Side-chain requirements for an antibody Fv against a Xanthomonas DUF1311 protein

The site on this DUF1311 domain-containing protein from Xanthomonas poses a mixed chemical problem. Its helices and loops set acidic and basic side chains among aromatic rings and small alanines, so a binder must cover nonpolar surface without stranding charges away from water.

Target sequence: MRARRDIALAVLLTPPGLAEAACTIPAEVDPEHHAGFCALPQEIRAFVARQDVCTHFAGEEPYAAARRRELETAMAKYCDGNEATWATLRAKYRQNPLRDAWLDRYGEDAGLDVP

Starting heavy and light variable domains: VH: EVQLVQSGPELKKPGASVKVSCKASGYNFAFSLINWVRQAPGQGLEWMGWIEVFESKPTYADDFKGRFVFSLDTSVSTAYLQISSLKAEDTAVYYCERFNTPPNWGQGTLVTVSS VL: DIQVTQSPSSLSASVGDRVTITCITSTDVEDWLNWYQQKPGKVPKLLISGGSTLQPGVPSRFSGSGSGTDFTLTISSLQPEDVATYYCLQGEKFPFTFGQGTKVEIK

Here is the predicted structure of the unmutated complex.
Amino acid sequence: MRARRDIALAVLLTPPGLAEAACTIPAEVDPEHHAGFCALPQEIRAFVARQDVCTHFAGEEPYAAARRRELETAMAKYCDGNEATWATLRAKYRQNPLRDAWLDRYGEDAGLDVP
Amino acid sequence: EVQLVQSGPELKKPGASVKVSCKASGYNFAFSLINWVRQAPGQGLEWMGWIEVFESKPTYADDFKGRFVFSLDTSVSTAYLQISSLKAEDTAVYYCERFNTPPNWGQGTLVTVSS
Amino acid sequence: DIQVTQSPSSLSASVGDRVTITCITSTDVEDWLNWYQQKPGKVPKLLISGGSTLQPGVPSRFSGSGSGTDFTLTISSLQPEDVATYYCLQGEKFPFTFGQGTKVEIK
């Protein structure tokens, strides 16, 4: 009935739900990218959310001239600098097999891989 | 399937307020552009403005700046139109419309203002 | 505001007739003009976008033409289900403005 058992009892008394609040997948993240998202480092999660917004606005076909102008502003806001950040992330995580594999699949899906 | 379901008809007195809801389903609401269109009885269509959901950015036609407020509750995928200080000339059917290819229309909400 | 003048305000035609509806804008809107159909008691439906682009599921008897200030919606062979009010909408400059509508009926 030692410190080891008392520590184990304290762990058993911790509500399981307290740890689940660590990751809420942002609504802008495409469902195709949800698998494994919450296991990613925060900097990758932030990039994916930003890039998915960029991809959405770049793919919208405007039916009004004022909307076209809004989309140009939105694409500048959410797309500018993404290629450089992507290159940095790919280099940073190249030696992490799980992260590199996830990024490789994402880059292919998002059209980020440069020949 | 994509649906926009609007709240039911409203009967109001002059000077009151009304809030029309437009609940979206079947697509990612975070990237919606929602138009509001008015049609007085026996009259043509009138564009009131739109709201871009992701940035919560409303744009109003000049005649609708002031008493008309577009808002959102993204947790329930719903757009709202609030009209304050109701006047008899506000009697109309109010449509929400998702700007898309093809667009999706709500069924319309009749607001009747009479003393 | 860009004024959009739609003509005629109403028309009556026989099944099989060619029907034309025009919209004239007070300033150049390039090709930012849409055409909508509203059947009695129904919500509006987009037929044509960008002056001439036919929307999915719209019968090929509908066509749009024009640019700048003069636009035309054509129904090549009027059908009974085409009874509706037709509206154009300019989308070049705020506020976006509808034409007053053209009511189409069968004789």

Every structure and outcome here is a computed prediction, and none is a laboratory measurement. Numbering runs sequentially along each chain, not by an antibody scheme. Binder residues are marked heavy or light, and all others belong to the target.

Step 1 makes heavy F31I, and the predicted hold on the target is looser than that of the starting design. The phenylalanine lies against Glu28, Val53 and His56. Isoleucine adds a backbone hydrogen bond to His56 but no longer reaches Val53. Heavy Asn28 also loses its hydrogen bond to the Ala27 backbone, and light Glu92 its salt bridge with Arg69. A broad ring probably spans this patch better than a branched chain.

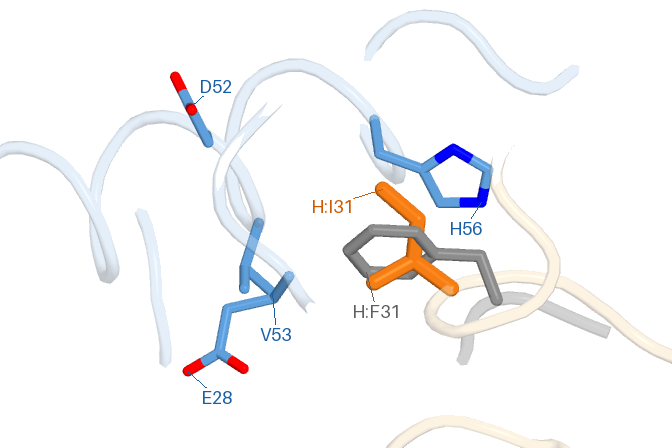
Heavy F31I near Glu28, Val53 and His56, with the old side chain gray, the new one orange and target residues blue. Dashes in these pictures mark polar contacts in a single prediction; only those that persist from model to model count as bonds in the text.

Step 2 combines light E92D and light F96Y, and modelled binding deteriorates. The shorter aspartate keeps a backbone hydrogen bond to Arg69 but gives up the salt bridge and contact with Ala65. Tyrosine meets Ala64 and Ala66 as phenylalanine does, while light Phe94 leaves Ala66. Neither substitution can be blamed alone.

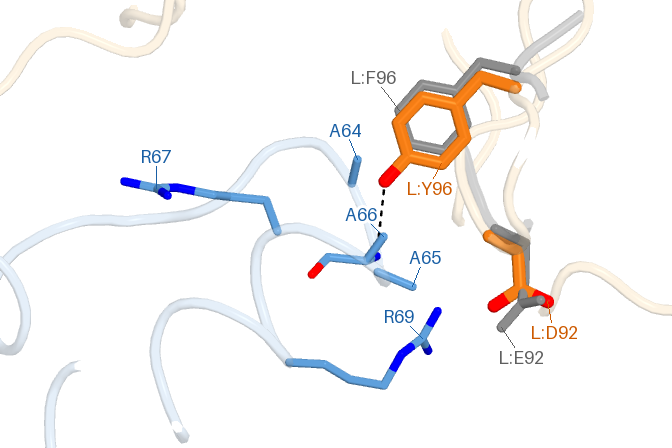
Light E92D and F96Y beside Ala64, Ala65, Ala66 and Arg69.

Step 3, heavy E55I with light N34P, is predicted to be unfavorable. Heavy Glu55 forms a salt bridge with Lys77 and a hydrogen bond with Tyr78, and light Asn34 grazes Tyr63. Neither replacement keeps a steady contact. Heavy Glu52 gains a salt bridge with Arg67 but also nears the like-charged Glu70. Proline may additionally strain the light-chain backbone.

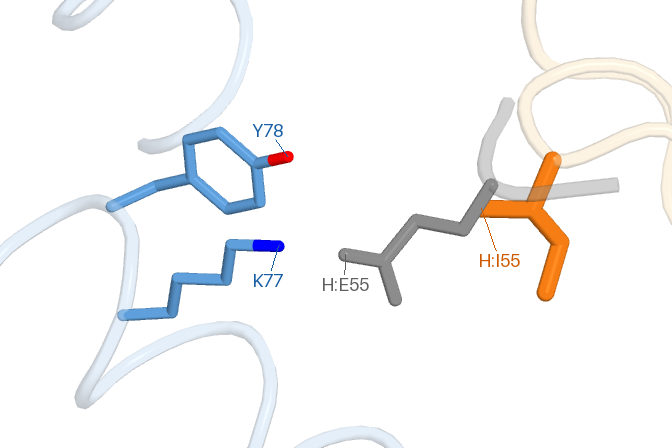
Heavy E55I beside Lys77 and Tyr78.

Step 4 tries heavy E55Q, and the computed hold is neither firmer nor looser, so the starting design stands. Glutamine only brushes Phe57, Ala74, Lys77 and Tyr78, while heavy Glu52 comes against Phe57. The lost salt bridge with Lys77 therefore appears dispensable.

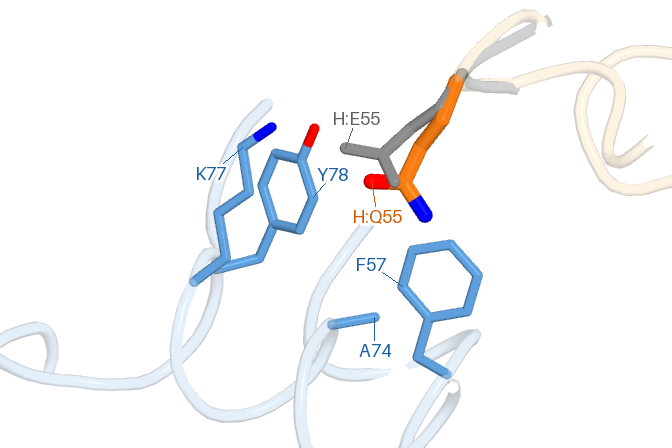
Heavy E55Q among Phe57, Ala74, Lys77 and Tyr78.

Step 5 introduces light G91F, and predicted binding weakens. The ring reaches Tyr63 and Ala64, but the glycine's backbone-to-backbone hydrogen bond with Ala65 disappears. Light Glu92 also releases Arg69, and light Phe96 leaves Ala66, suggesting that the added bulk displaces the loop.

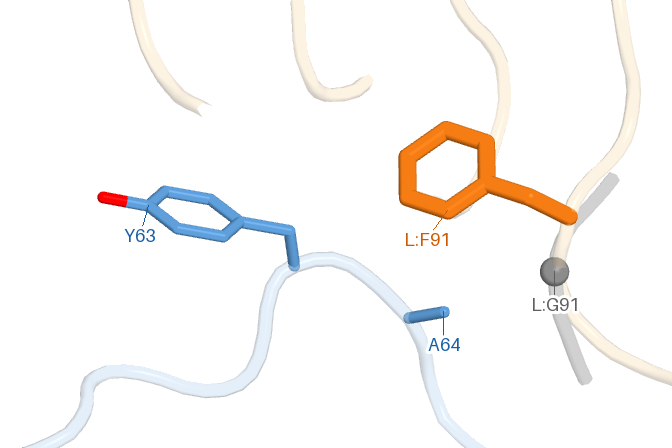
Light G91F next to Tyr63 and Ala64.

Step 6, heavy F54G, is modelled as unfavorable. The phenylalanine nestles among Glu28, Val53, Phe57 and Tyr78, whereas glycine holds none of them, and neighboring heavy Glu55 loses Tyr78 too. Heavy Phe31 picks up Phe57, apparently too little to offset uncovering this largely nonpolar patch.

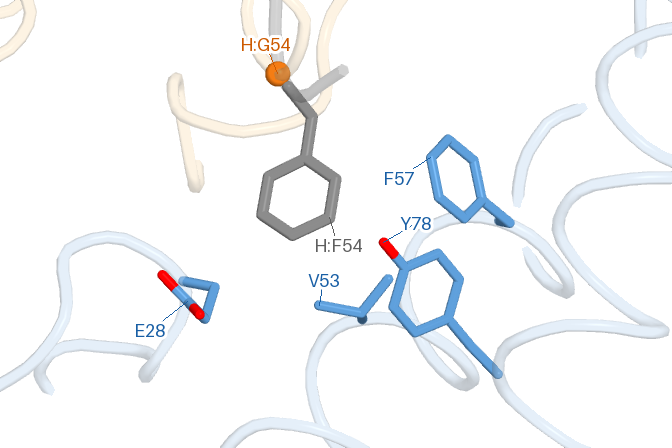
Heavy F54G facing Glu28, Val53, Phe57 and Tyr78.

Step 7 makes light G91A, and the predicted hold is firmer, so this becomes the best design so far. Alanine keeps the backbone hydrogen bond with Ala65 and adds contact with Ala64. Heavy Phe31, Trp50 and Phe99 gain target Phe57, Ala66 and Ala64, respectively, although light Glu92 lets go of Arg69. A methyl group seems to fit where a ring is too large.

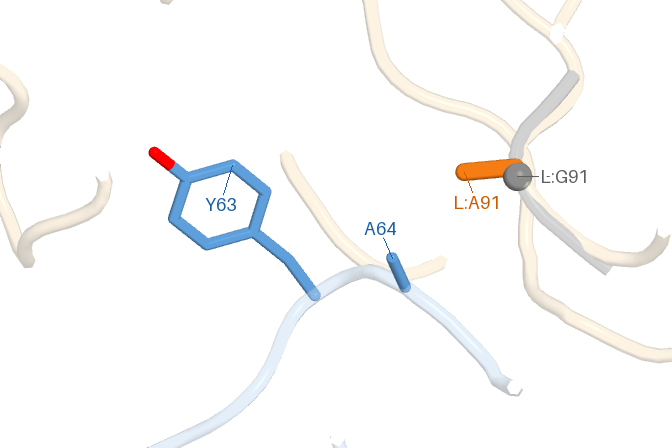
Light G91A next to Tyr63 and Ala64.

Step 8 pairs heavy F54L with light F94L, and relative to the best design so far, computed binding deteriorates sharply. Heavy Leu54 retains Val53, Phe57 and Tyr78 but not Glu28, light Leu94 still meets Ala66, and heavy Phe31 loses Phe57. These modest changes do not fully explain so large a decline, and the pair is discarded.

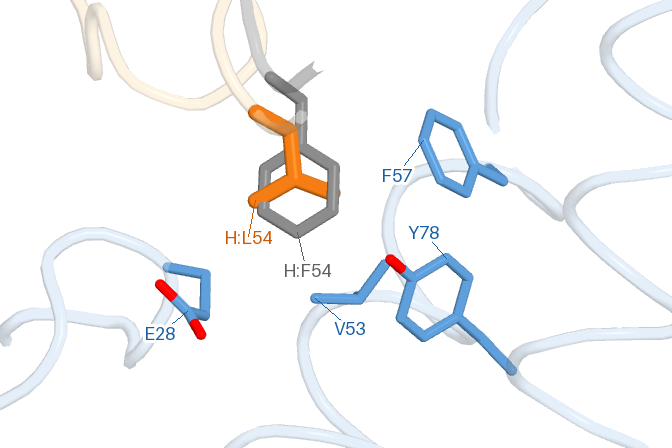
Heavy F54L facing Glu28, Val53, Phe57 and Tyr78.

Step 9, heavy P103N, is predicted to be favorable and is carried forward. Both residues only skim Tyr63, so the benefit is probably indirect. Heavy Asn100 gains a hydrogen bond to Glu60, heavy Thr101 regains one to Tyr63, and light Trp32 reaches Pro62, while heavy Phe99 withdraws from Pro62, Ala64 and Arg67. Removing the rigid proline may let the third heavy-chain binding loop resettle.

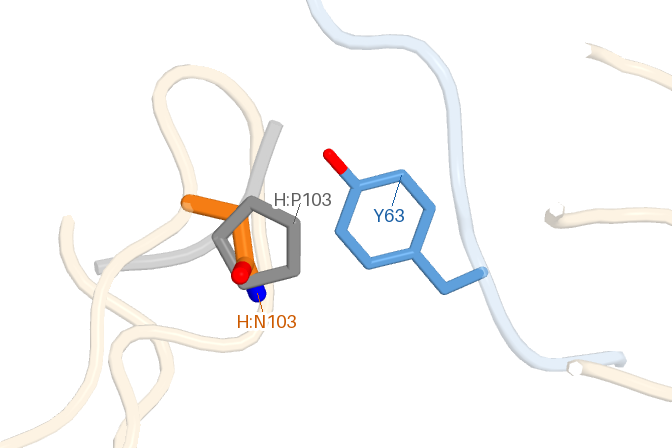
Heavy P103N near Tyr63.

Step 10 combines heavy A30I and heavy E52N, and the modelled hold tightens, so both are kept. Isoleucine extends the alanine's contact with Ala27 to Glu28. Asparagine trades the glutamate's salt bridge with Arg67 for a hydrogen bond to Glu70, plausibly suiting that acidic neighbor better. Heavy Phe54 loses Glu28, and heavy Glu55 its salt bridge with Lys77. The gain cannot be assigned to either substitution.

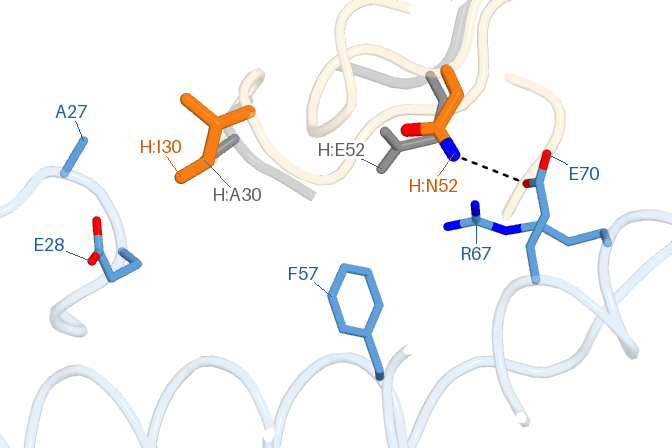
Heavy A30I and E52N with Ala27, Glu28, Arg67 and Glu70.

Step 11 introduces light T53E, and predicted binding persists about unchanged, so it is not adopted. Threonine scarcely reaches Glu61 and glutamate finds no steady partner, consistent with a position at the rim of the interface.

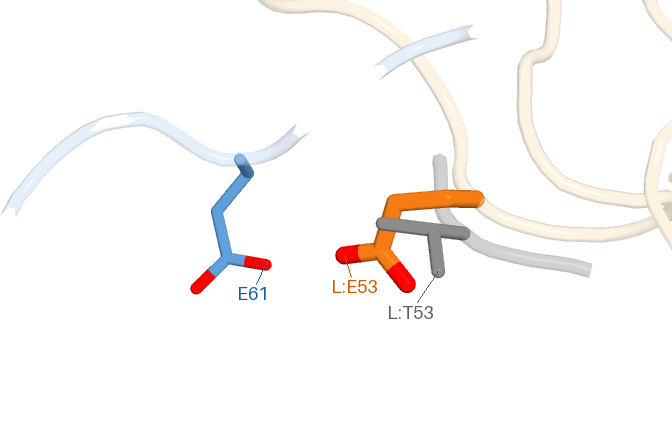
Light T53E near Glu61.

Step 12, light F96M, has no clear computed effect and is set aside. The ring rests on Ala64, which methionine only grazes, so close contact here seems to contribute little.

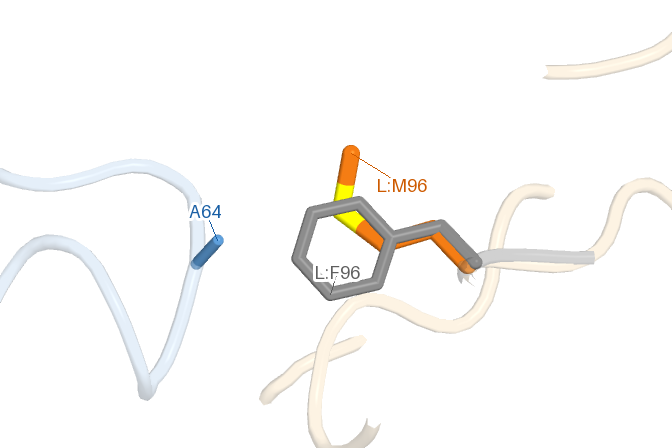
Light F96M beside Ala64.

Step 13 makes heavy F99N, and the expected hold is about as firm as in the best design so far, which is retained. Both side chains lie against Tyr63, a contact that apparently needs no ring at this position.

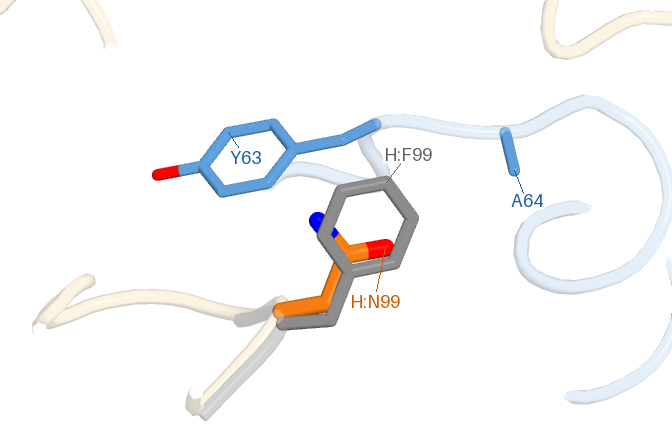
Heavy F99N beside Tyr63 and Ala64.

Step 14 pairs light T53S with light E92Q, and modelled binding stays much the same, so neither is kept. Serine drops a faint contact with Glu61, and glutamine skims Ala65 as glutamate does. Heavy Asn103 loses its packing against Tyr63 without evident cost.

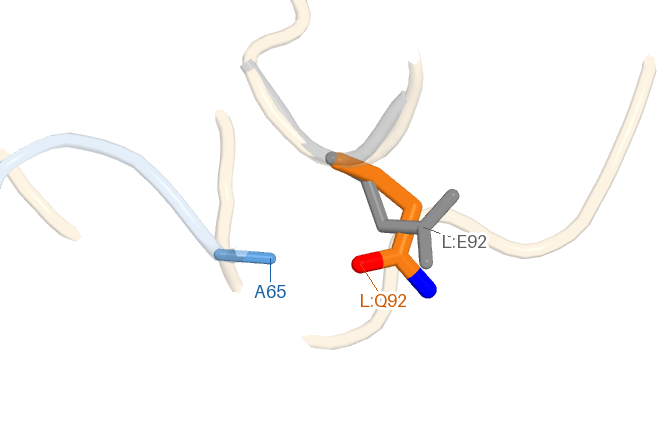
Light E92Q near Ala65.

Step 15, heavy F54R with heavy T101V, is predicted to be unfavorable. Arginine keeps Val53 and Phe57, forms a salt bridge with Glu28 and hydrogen-bonds to Tyr78. Valine replaces the threonine's hydrogen bond to Tyr63 with nonpolar contact, and light Gln55 also closes on that ring. The cost could come from partly burying a charge, from the lost hydrogen bond, or both.

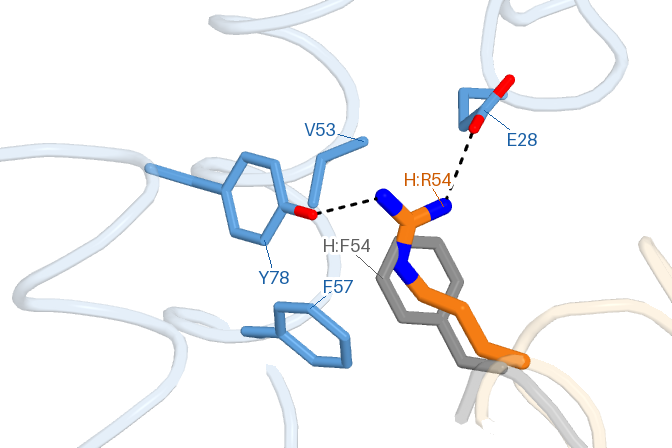
Heavy F54R facing Glu28, Val53, Phe57 and Tyr78.

The best design overall comes from step 10 and carries heavy A30I, E52N and P103N with light G91A. It is predicted to bind far better than the start, and its interface is modelled with confidence.

Final sequences: VH: EVQLVQSGPELKKPGASVKVSCKASGYNFIFSLINWVRQAPGQGLEWMGWINVFESKPTYADDFKGRFVFSLDTSVSTAYLQISSLKAEDTAVYYCERFNTPNNWGQGTLVTVSS VL: DIQVTQSPSSLSASVGDRVTITCITSTDVEDWLNWYQQKPGKVPKLLISGGSTLQPGVPSRFSGSGSGTDFTLTISSLQPEDVATYYCLQAEKFPFTFGQGTKVEIK

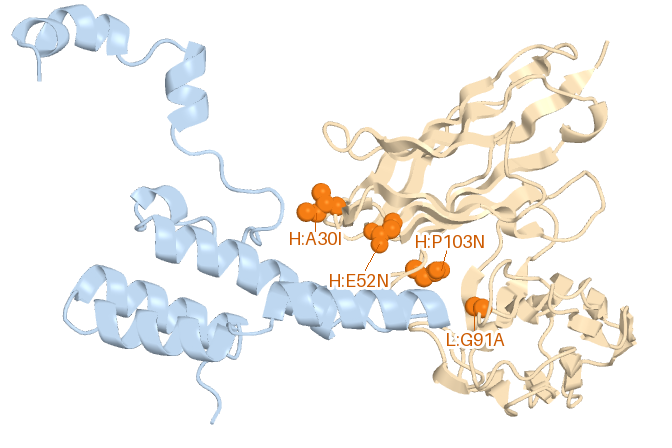
The final complex, with the target pale blue, the binder pale orange and side chains that differ from the start as orange spheres.

The predictions favor a binder that covers two regions. Around Val53, His56, Phe57 and Tyr78, they prefer aromatic rings at heavy 31 and 54, supported by the combination of isoleucine at heavy 30 and a neutral amide at heavy 52. Along the stretch from Glu60 to Ala66, they favor alanine at light 91, cover from light Trp32 and heavy Trp50, hydrogen bonds to Tyr63 from heavy Thr101, light Asn34 and light Gln55, and asparagine over proline at heavy 103. Heavy 55 and 99 and light 53, 92 and 96 tolerate some change. The predictions argue against shrinking the rings at heavy 31 and 54, crowding light 91, or treating an added salt bridge as a gain in itself.